# Substitutions in a helical minibinder against ribosomal protein uS5

The target was uS5, a protein of the small ribosomal subunit, from Candidatus Tremblaya phenacola.

Target sequence: MDFSFNHSYIITINPYTKMHKSLELVFERLITINRVTKVVKGGRILSFTALVVVGDGCGSLGVGKGKSREASLAVQKAVNNAKRNIIKVSVLGNTITHKVVGKCGAAVVILVPSKKGRGVIASNHVRSVFSVVGINHVVAKCHGSNNPFNVIPAVLDGLMKLNNLNYIYRKRGVSPFKSQ

Starting binder, 66 residues: HIIREIIEFLEKILEFLYFILRMLIMYNFKNPDGEDYDEVYDIAKITKKYIKYVEYILDILYKKLQ

Co-folded model of the target and the binder:
Amino acid sequence: MDFSFNHSYIITINPYTKMHKSLELVFERLITINRVTKVVKGGRILSFTALVVVGDGCGSLGVGKGKSREASLAVQKAVNNAKRNIIKVSVLGNTITHKVVGKCGAAVVILVPSKKGRGVIASNHVRSVFSVVGINHVVAKCHGSNNPFNVIPAVLDGLMKLNNLNYIYRKRGVSPFKSQ
Amino acid sequence: HIIREIIEFLEKILEFLYFILRMLIMYNFKNPDGEDYDEVYDIAKITKKYIKYVEYILDILYKKLQ
């Protein structure tokens, strides 16, 4: 049926348009929108910065940021950027396989697999990331900065680390913390 | 055993490629309006191709190891 789920292969061209229906099911969540003021010589410039996450509920995640003088345009830019930077996260059975740490700026996010029945234990913003990705059993503890513009990409950083570590550990059968 | 040593070397290369990919993704997130956005995006696509190529070679080598 399918040949490649987590690879850079271009999806085999289908002469019929049925593939576009899966794109219409992409989850989009506005995490936050902030008013940003820049002080310049003649006064100040007001702008808006939006943070958006997108996903397909099946391991695909995109995070985007947009800035504009208008709030609606900032959100649209964030959505477009998130859709351009979609990555595939190595998700096994709607959970993560091992503990990882993601960092962005001063934000440090520790992601730990959660036992069955515990669900997602995370702040509302971080919970939205797991919702669009399709991770249902995880604990996320945030340290340092609580700024969503640093916390959310820190979560992304941690999730991307799963891809490499999952491959190596599956092939070797070793603990994530075991050194060579 | 020389196959095992090659595997270990390629796994280090793979770790480095994933690190580069993370840096490129994070760079474009932080610079969404950057003049170099499309260039960084293209480099990230190439990095993904190399990752897949290295993983393919590793799959073959692990089969030969037993």

The target site centred on a nonpolar patch formed by Leu51, Val63, Ile87, Pro153, Leu156 and Met160. Arg84 and Asn85 lay at one side, and Tyr167, Lys171 and Arg172 at the other. The binder met this patch with its first helix, while its second helix reached both flanks.

All structures were modelled, so every effect on binding is a prediction, not a measurement. Each mutant was made from the working design, the best up to that point.

## The central patch and its flanks

The first mutant was E11Y/Y18S/M26F. Binder Glu11 had formed a salt bridge with target Arg172, Tyr18 had rested against Asn163 and Asn164, and Met26 against Pro153, Leu156 and Asp157. The mutant was predicted to bind less avidly than the starting design. The binder shifted, Tyr11 made no stable contact and Ser18 only grazed Asn164. Phe26 kept methionine's partners, though its rigid ring may have fitted them less well.

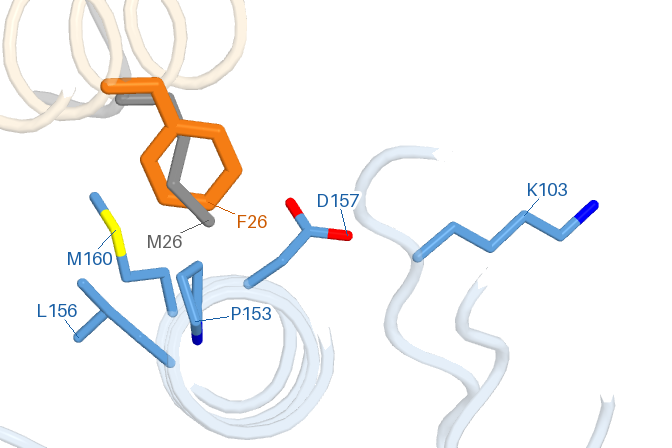
M26F near target Pro153, Leu156 and Asp157, with the old side chain gray, the new one orange and target residues blue. These views use one predicted model apiece and draw its polar contacts as dashes; the text goes by what most predictions agree on, which may be fewer bonds.

L14Q/M26W/D38E replaced Met26 along with Leu14, which lay against target Tyr167, and Asp38, which paired with Arg84. It weakened predicted binding. Glu38 kept the salt bridge, but Gln14 made only glancing contact, and Trp26 touched Cys104 and Pro153 instead of Leu156 and Asp157. The bulky indole may have caused the accompanying shift of the binder.

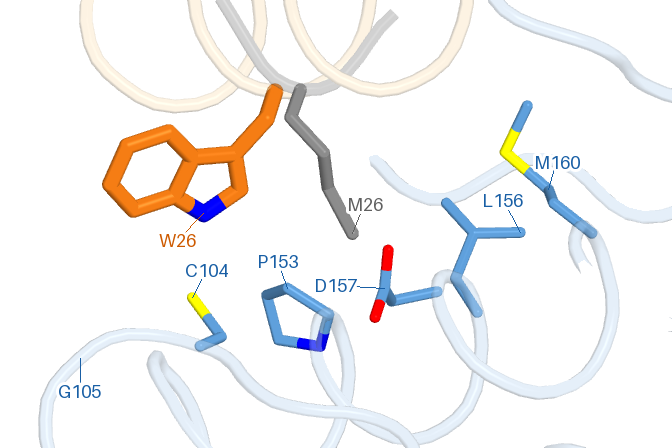
M26W near target Cys104, Pro153 and Leu156.

In F16Y/Y41E, binder Phe16 had had no stable target contact, and Tyr41 had only brushed Arg84 and Asn85. The pair was expected to make a stronger binder and became the working design. Tyr16 remained off the interface, whereas Glu41 joined Asp38 in pairing with target Arg84. This added charge pairing was the likelier cause, although it was not tested alone.

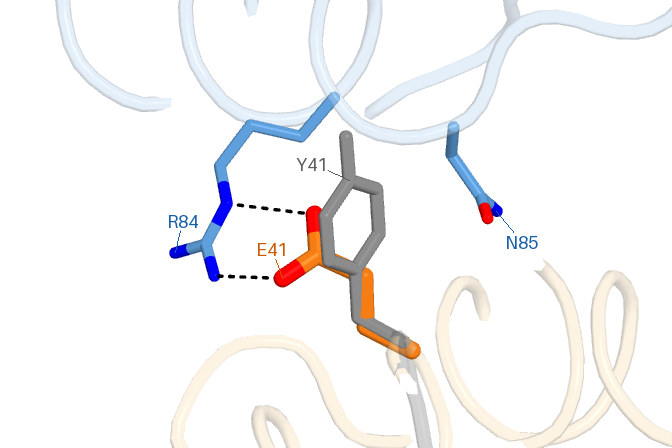
Y41E beside target Arg84 and Asn85.

E11Q/Y56F removed the charge of Glu11, then touching target Ile168 and Arg172, and the hydroxyl of Tyr56, which had no stable partner. Predicted affinity held steady, and the working design was kept. Neither new residue engaged the target, suggesting that the Arg172 salt bridge contributed little.

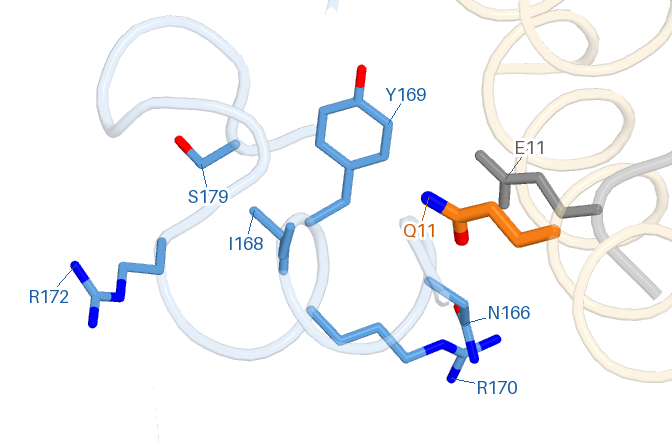
E11Q near target Ile168 and Arg172.

I25V/N28K/F29Y altered the end of the first helix. Ile25 had contacted target Asn85, Ile87 and Met160, Asn28 had grazed Asn85, and Phe29 had lain against Leu51, Val63, Gly64, Lys65 and Pro153. The mutant was predicted to bind more avidly and became the working design. Val25 stayed against Ile87 and Met160, and Lys28 hydrogen-bonded to Asn85 and the Arg84 backbone. Tyr29 kept the ring contacts and bonded to the Phe149 backbone. Polar anchoring around a preserved nonpolar core plausibly explained the gain, but no substitution could be credited alone.

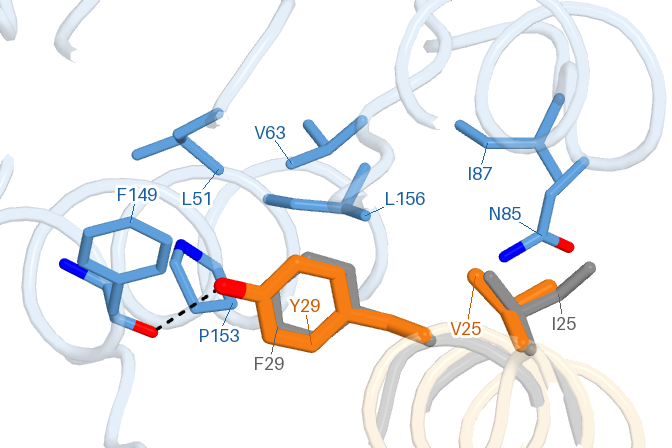
F29Y and I25V among target Leu51, Val63, Ile87 and Phe149.

## The first helix and neighbouring positions

E11R/Y18K placed positive charges where the binder had met target Arg172, Asn163 and Asn164. It had no appreciable effect on predicted binding and was not retained. Arg11 hydrogen-bonded to Tyr167 but lay near the like-charged Lys171, while Lys18 barely reached the asparagines. Gains and losses may have cancelled, or both positions mattered little.

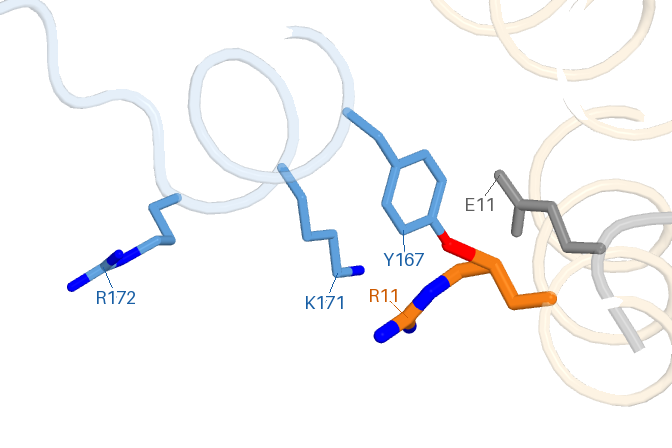
E11R near target Tyr167, Lys171 and Arg172.

M26A/P32L/L58R changed central Met26, loop residue Pro32, which touched target Lys65 and Asn81, and Leu58, which touched Tyr167. The model gave a weaker binder. Leu32 still met Lys65 and Arg58 still met Tyr167, but Ala26 lost stable contact, and the backbone hydrogen bonds involving Val25 and Lys28 disappeared. Unfilled space at position 26 was one plausible cause.

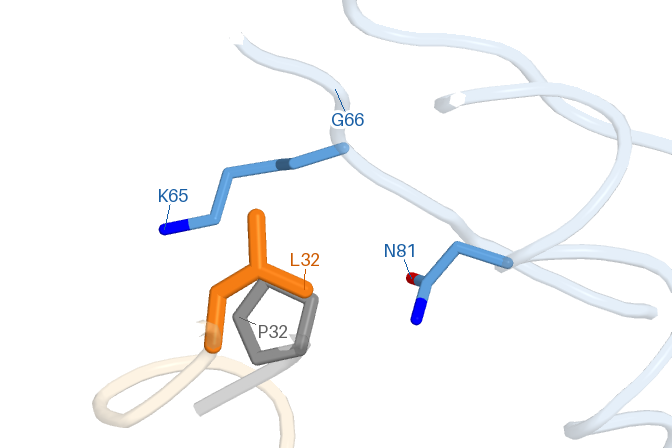
P32L near target Lys65 and Asn81.

Under Y18K/Y50R, which replaced the ring against target Asn163 and Asn164 and a tyrosine with no stable contact, predicted affinity was essentially unchanged. Lys18 only skimmed Asn163, and Arg50 found no partner. The binder shifted and lost contacts with Tyr167 and Arg172, again suggesting a forgiving flank. The working design stayed.

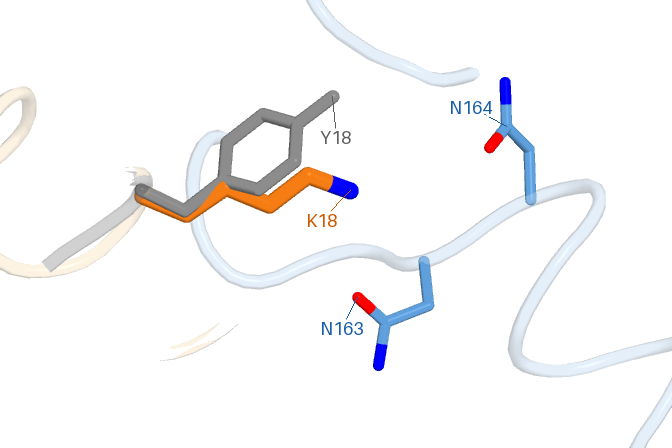
Y18K beside target Asn163 and Asn164.

I6A/F9Y altered early first-helix residues that had no stable target contact. The mutant was expected to bind about as well as the working design and was set aside. Ala6 and Tyr9 also lay off the interface, which probably explained the tolerance.

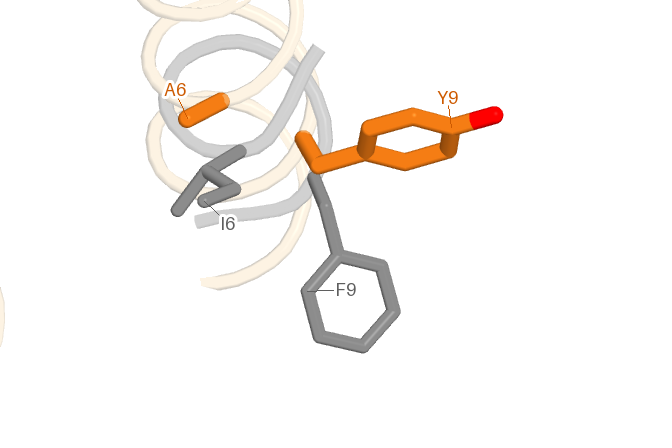
I6A and F9Y, with no target residue close enough to be drawn.

## The second helix and the aromatic contacts

Y18E/D38N/K48Y changed Tyr18 at the target asparagines, Asp38 at Arg84, and Lys48, which hydrogen-bonded to the Ile86 backbone. It left predicted binding about the same and was not adopted. Glu18 touched Asn164, Tyr48 had no stable partner, and Asn38 held Arg84 through a neutral hydrogen bond. Binder Glu41 may have supplied enough negative charge there.

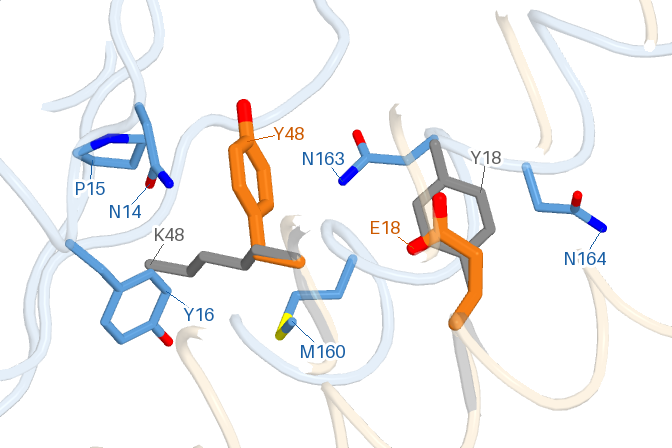
Y18E and K48Y near target Asn163, Asn164 and Pro15, with the old binder overlaid on the new pose.

L58V/D59A/Y62F replaced Leu58, against target Tyr167, Asp59, bonded to Tyr167 and Lys171, and Tyr62, against Lys171. The result was modelled as an equally good binder and was not kept. None of the new residues made stable contact, and Glu11, Leu14 and Glu55 also lost interactions. This flank therefore appeared to add little.

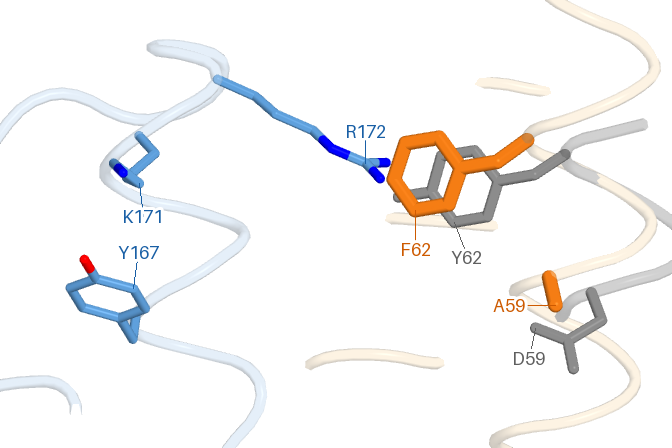
Y62F and D59A near target Tyr167 and Lys171.

Y29F/E39I removed the hydroxyl that bonded to the target Phe149 backbone and replaced Glu39, which had no stable partner. Computed affinity held steady, so the working design remained. Phe29 kept the same ring contacts, and Ile39 stayed off the interface. The ring thus seemed more important than its hydroxyl, pointing to Val25 or Lys28 for the earlier gain.

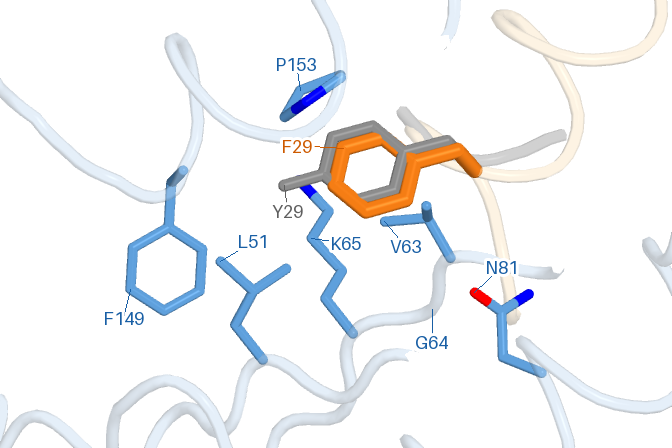
Y29F among target Leu51, Val63, Phe149 and Pro153.

Y18R/V25Y replaced Tyr18, at target Asn163 and Asn164, and Val25, at Asn85, Ile87 and Met160. The mutant was predicted to bind less avidly. Arg18 retained both asparagines, but Tyr25 and binder Leu21 lacked the former contact with Met160, and Lys28 lost its bond to the Arg84 backbone. Given the tolerance at position 18, an oversized residue at 25 was the likelier cause.

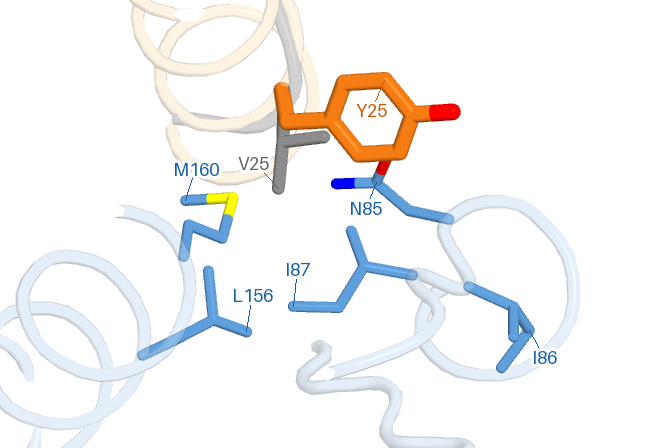
V25Y near target Asn85, Ile87 and Met160.

E11L/Y18I/L58Y changed the residues facing target Arg172, the asparagine pair and Tyr167, respectively. It had little effect on predicted binding and was not carried forward. Leu11 met Ile168, Ile18 kept both asparagines, and Tyr58 met Lys171. New packing may have offset the loss of the Lys28 and Asp38 bonds to Arg84.

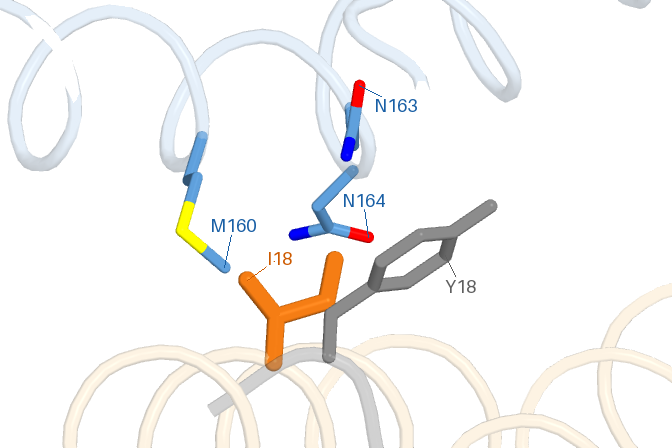
Y18I near target Asn163 and Asn164.

Y29W/L58K enlarged the ring against target Leu51, Val63 and Pro153 and put a charge in place of the leucine against Tyr167. It was expected to leave the binder weaker. Trp29 preserved tyrosine's contacts and added a backbone hydrogen bond to Lys65, so local contacts did not explain the decline. However, Lys58 only brushed Asn166, and the binder shifted, losing contacts with Asn164, Tyr167 and Arg172. Either the larger ring or a positive charge on this basic flank could have been responsible.

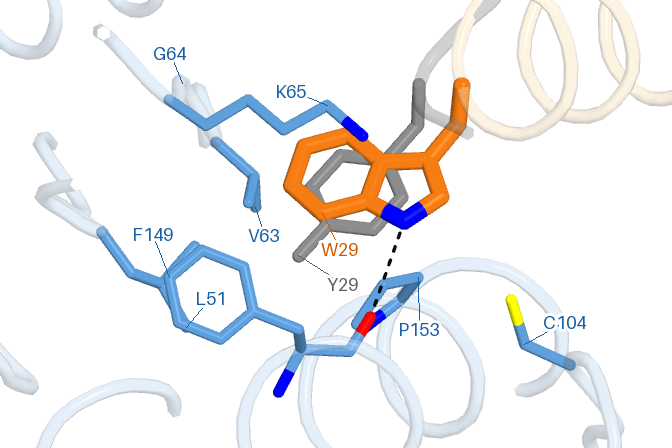
Y29W among target Leu51, Val63, Lys65 and Phe149.

## Charged and polar contacts around the patch

E11R/R22H/Y37H replaced Glu11 at target Arg172, Tyr37 against Arg84, and Arg22, which paired with Asp157 and lay along Met160 and Lys161. Predicted affinity went down. Arg11 had no stable partner, His37 hydrogen-bonded to Arg84, and His22 kept Met160 but offered Asp157 only a hydrogen bond. The binder shifted, and Met26 left Leu156. Since E11R had been tolerated earlier, the lost Asp157 salt bridge or the smaller ring at 37 was the likelier cause.

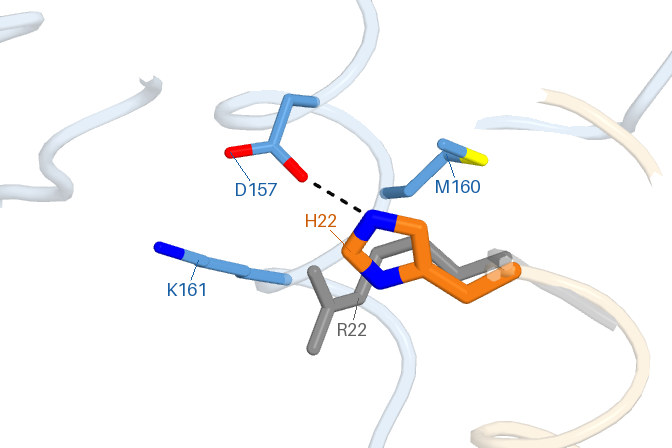
R22H beside target Asp157, Met160 and Lys161.

K48N/L58M changed the lysine bonded to the target Ile86 backbone and the leucine against Tyr167. The mutant was predicted to bind about as well as the working design and was not retained. Met58 preserved the Tyr167 contact, while Asn48 only grazed target Ile13. The Lys48 hydrogen bond again appeared dispensable.

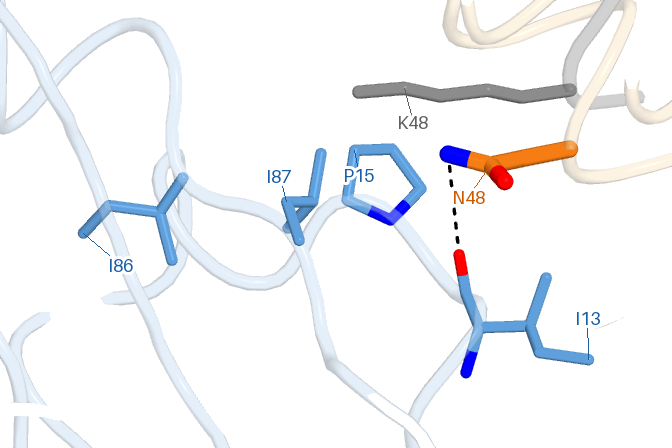
K48N near target Ile13 and Ile86.

## What the target favors

The best design carried F16Y/I25V/N28K/F29Y/Y41E and was predicted, with a confidently modelled interface, to bind far better than the starting design.

Final sequence: HIIREIIEFLEKILEYLYFILRMLVMYKYKNPDGEDYDEVEDIAKITKKYIKYVEYILDILYKKLQ

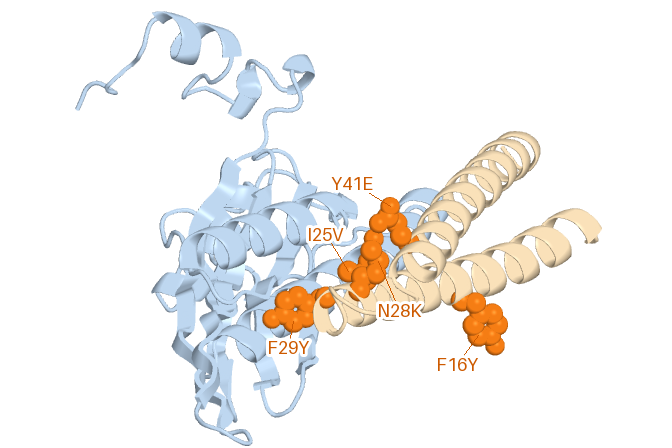
The final complex, with the target pale blue, the binder pale orange and side chains differing from the start as orange spheres.

The predictions favored a closely fitted core on the first helix: a compact aliphatic residue at binder position 25, methionine at 26, and phenylalanine or tyrosine at 29. Around it, they favored Arg22 opposite target Asp157, Lys28 reaching Asn85 and the Arg84 backbone, and Tyr37 and acidic Glu41 beside Arg84. Binder positions 11, 18, 48, 59 and 62 tolerated substitution, as did 58 with uncharged residues.

The predictions argued against aromatic residues at 25 or 26, alanine at 26, tryptophan at 29, histidine at 22 or 37, and positive charge at 58. Because every mutant combined substitutions, these preferences for single positions remained inferences.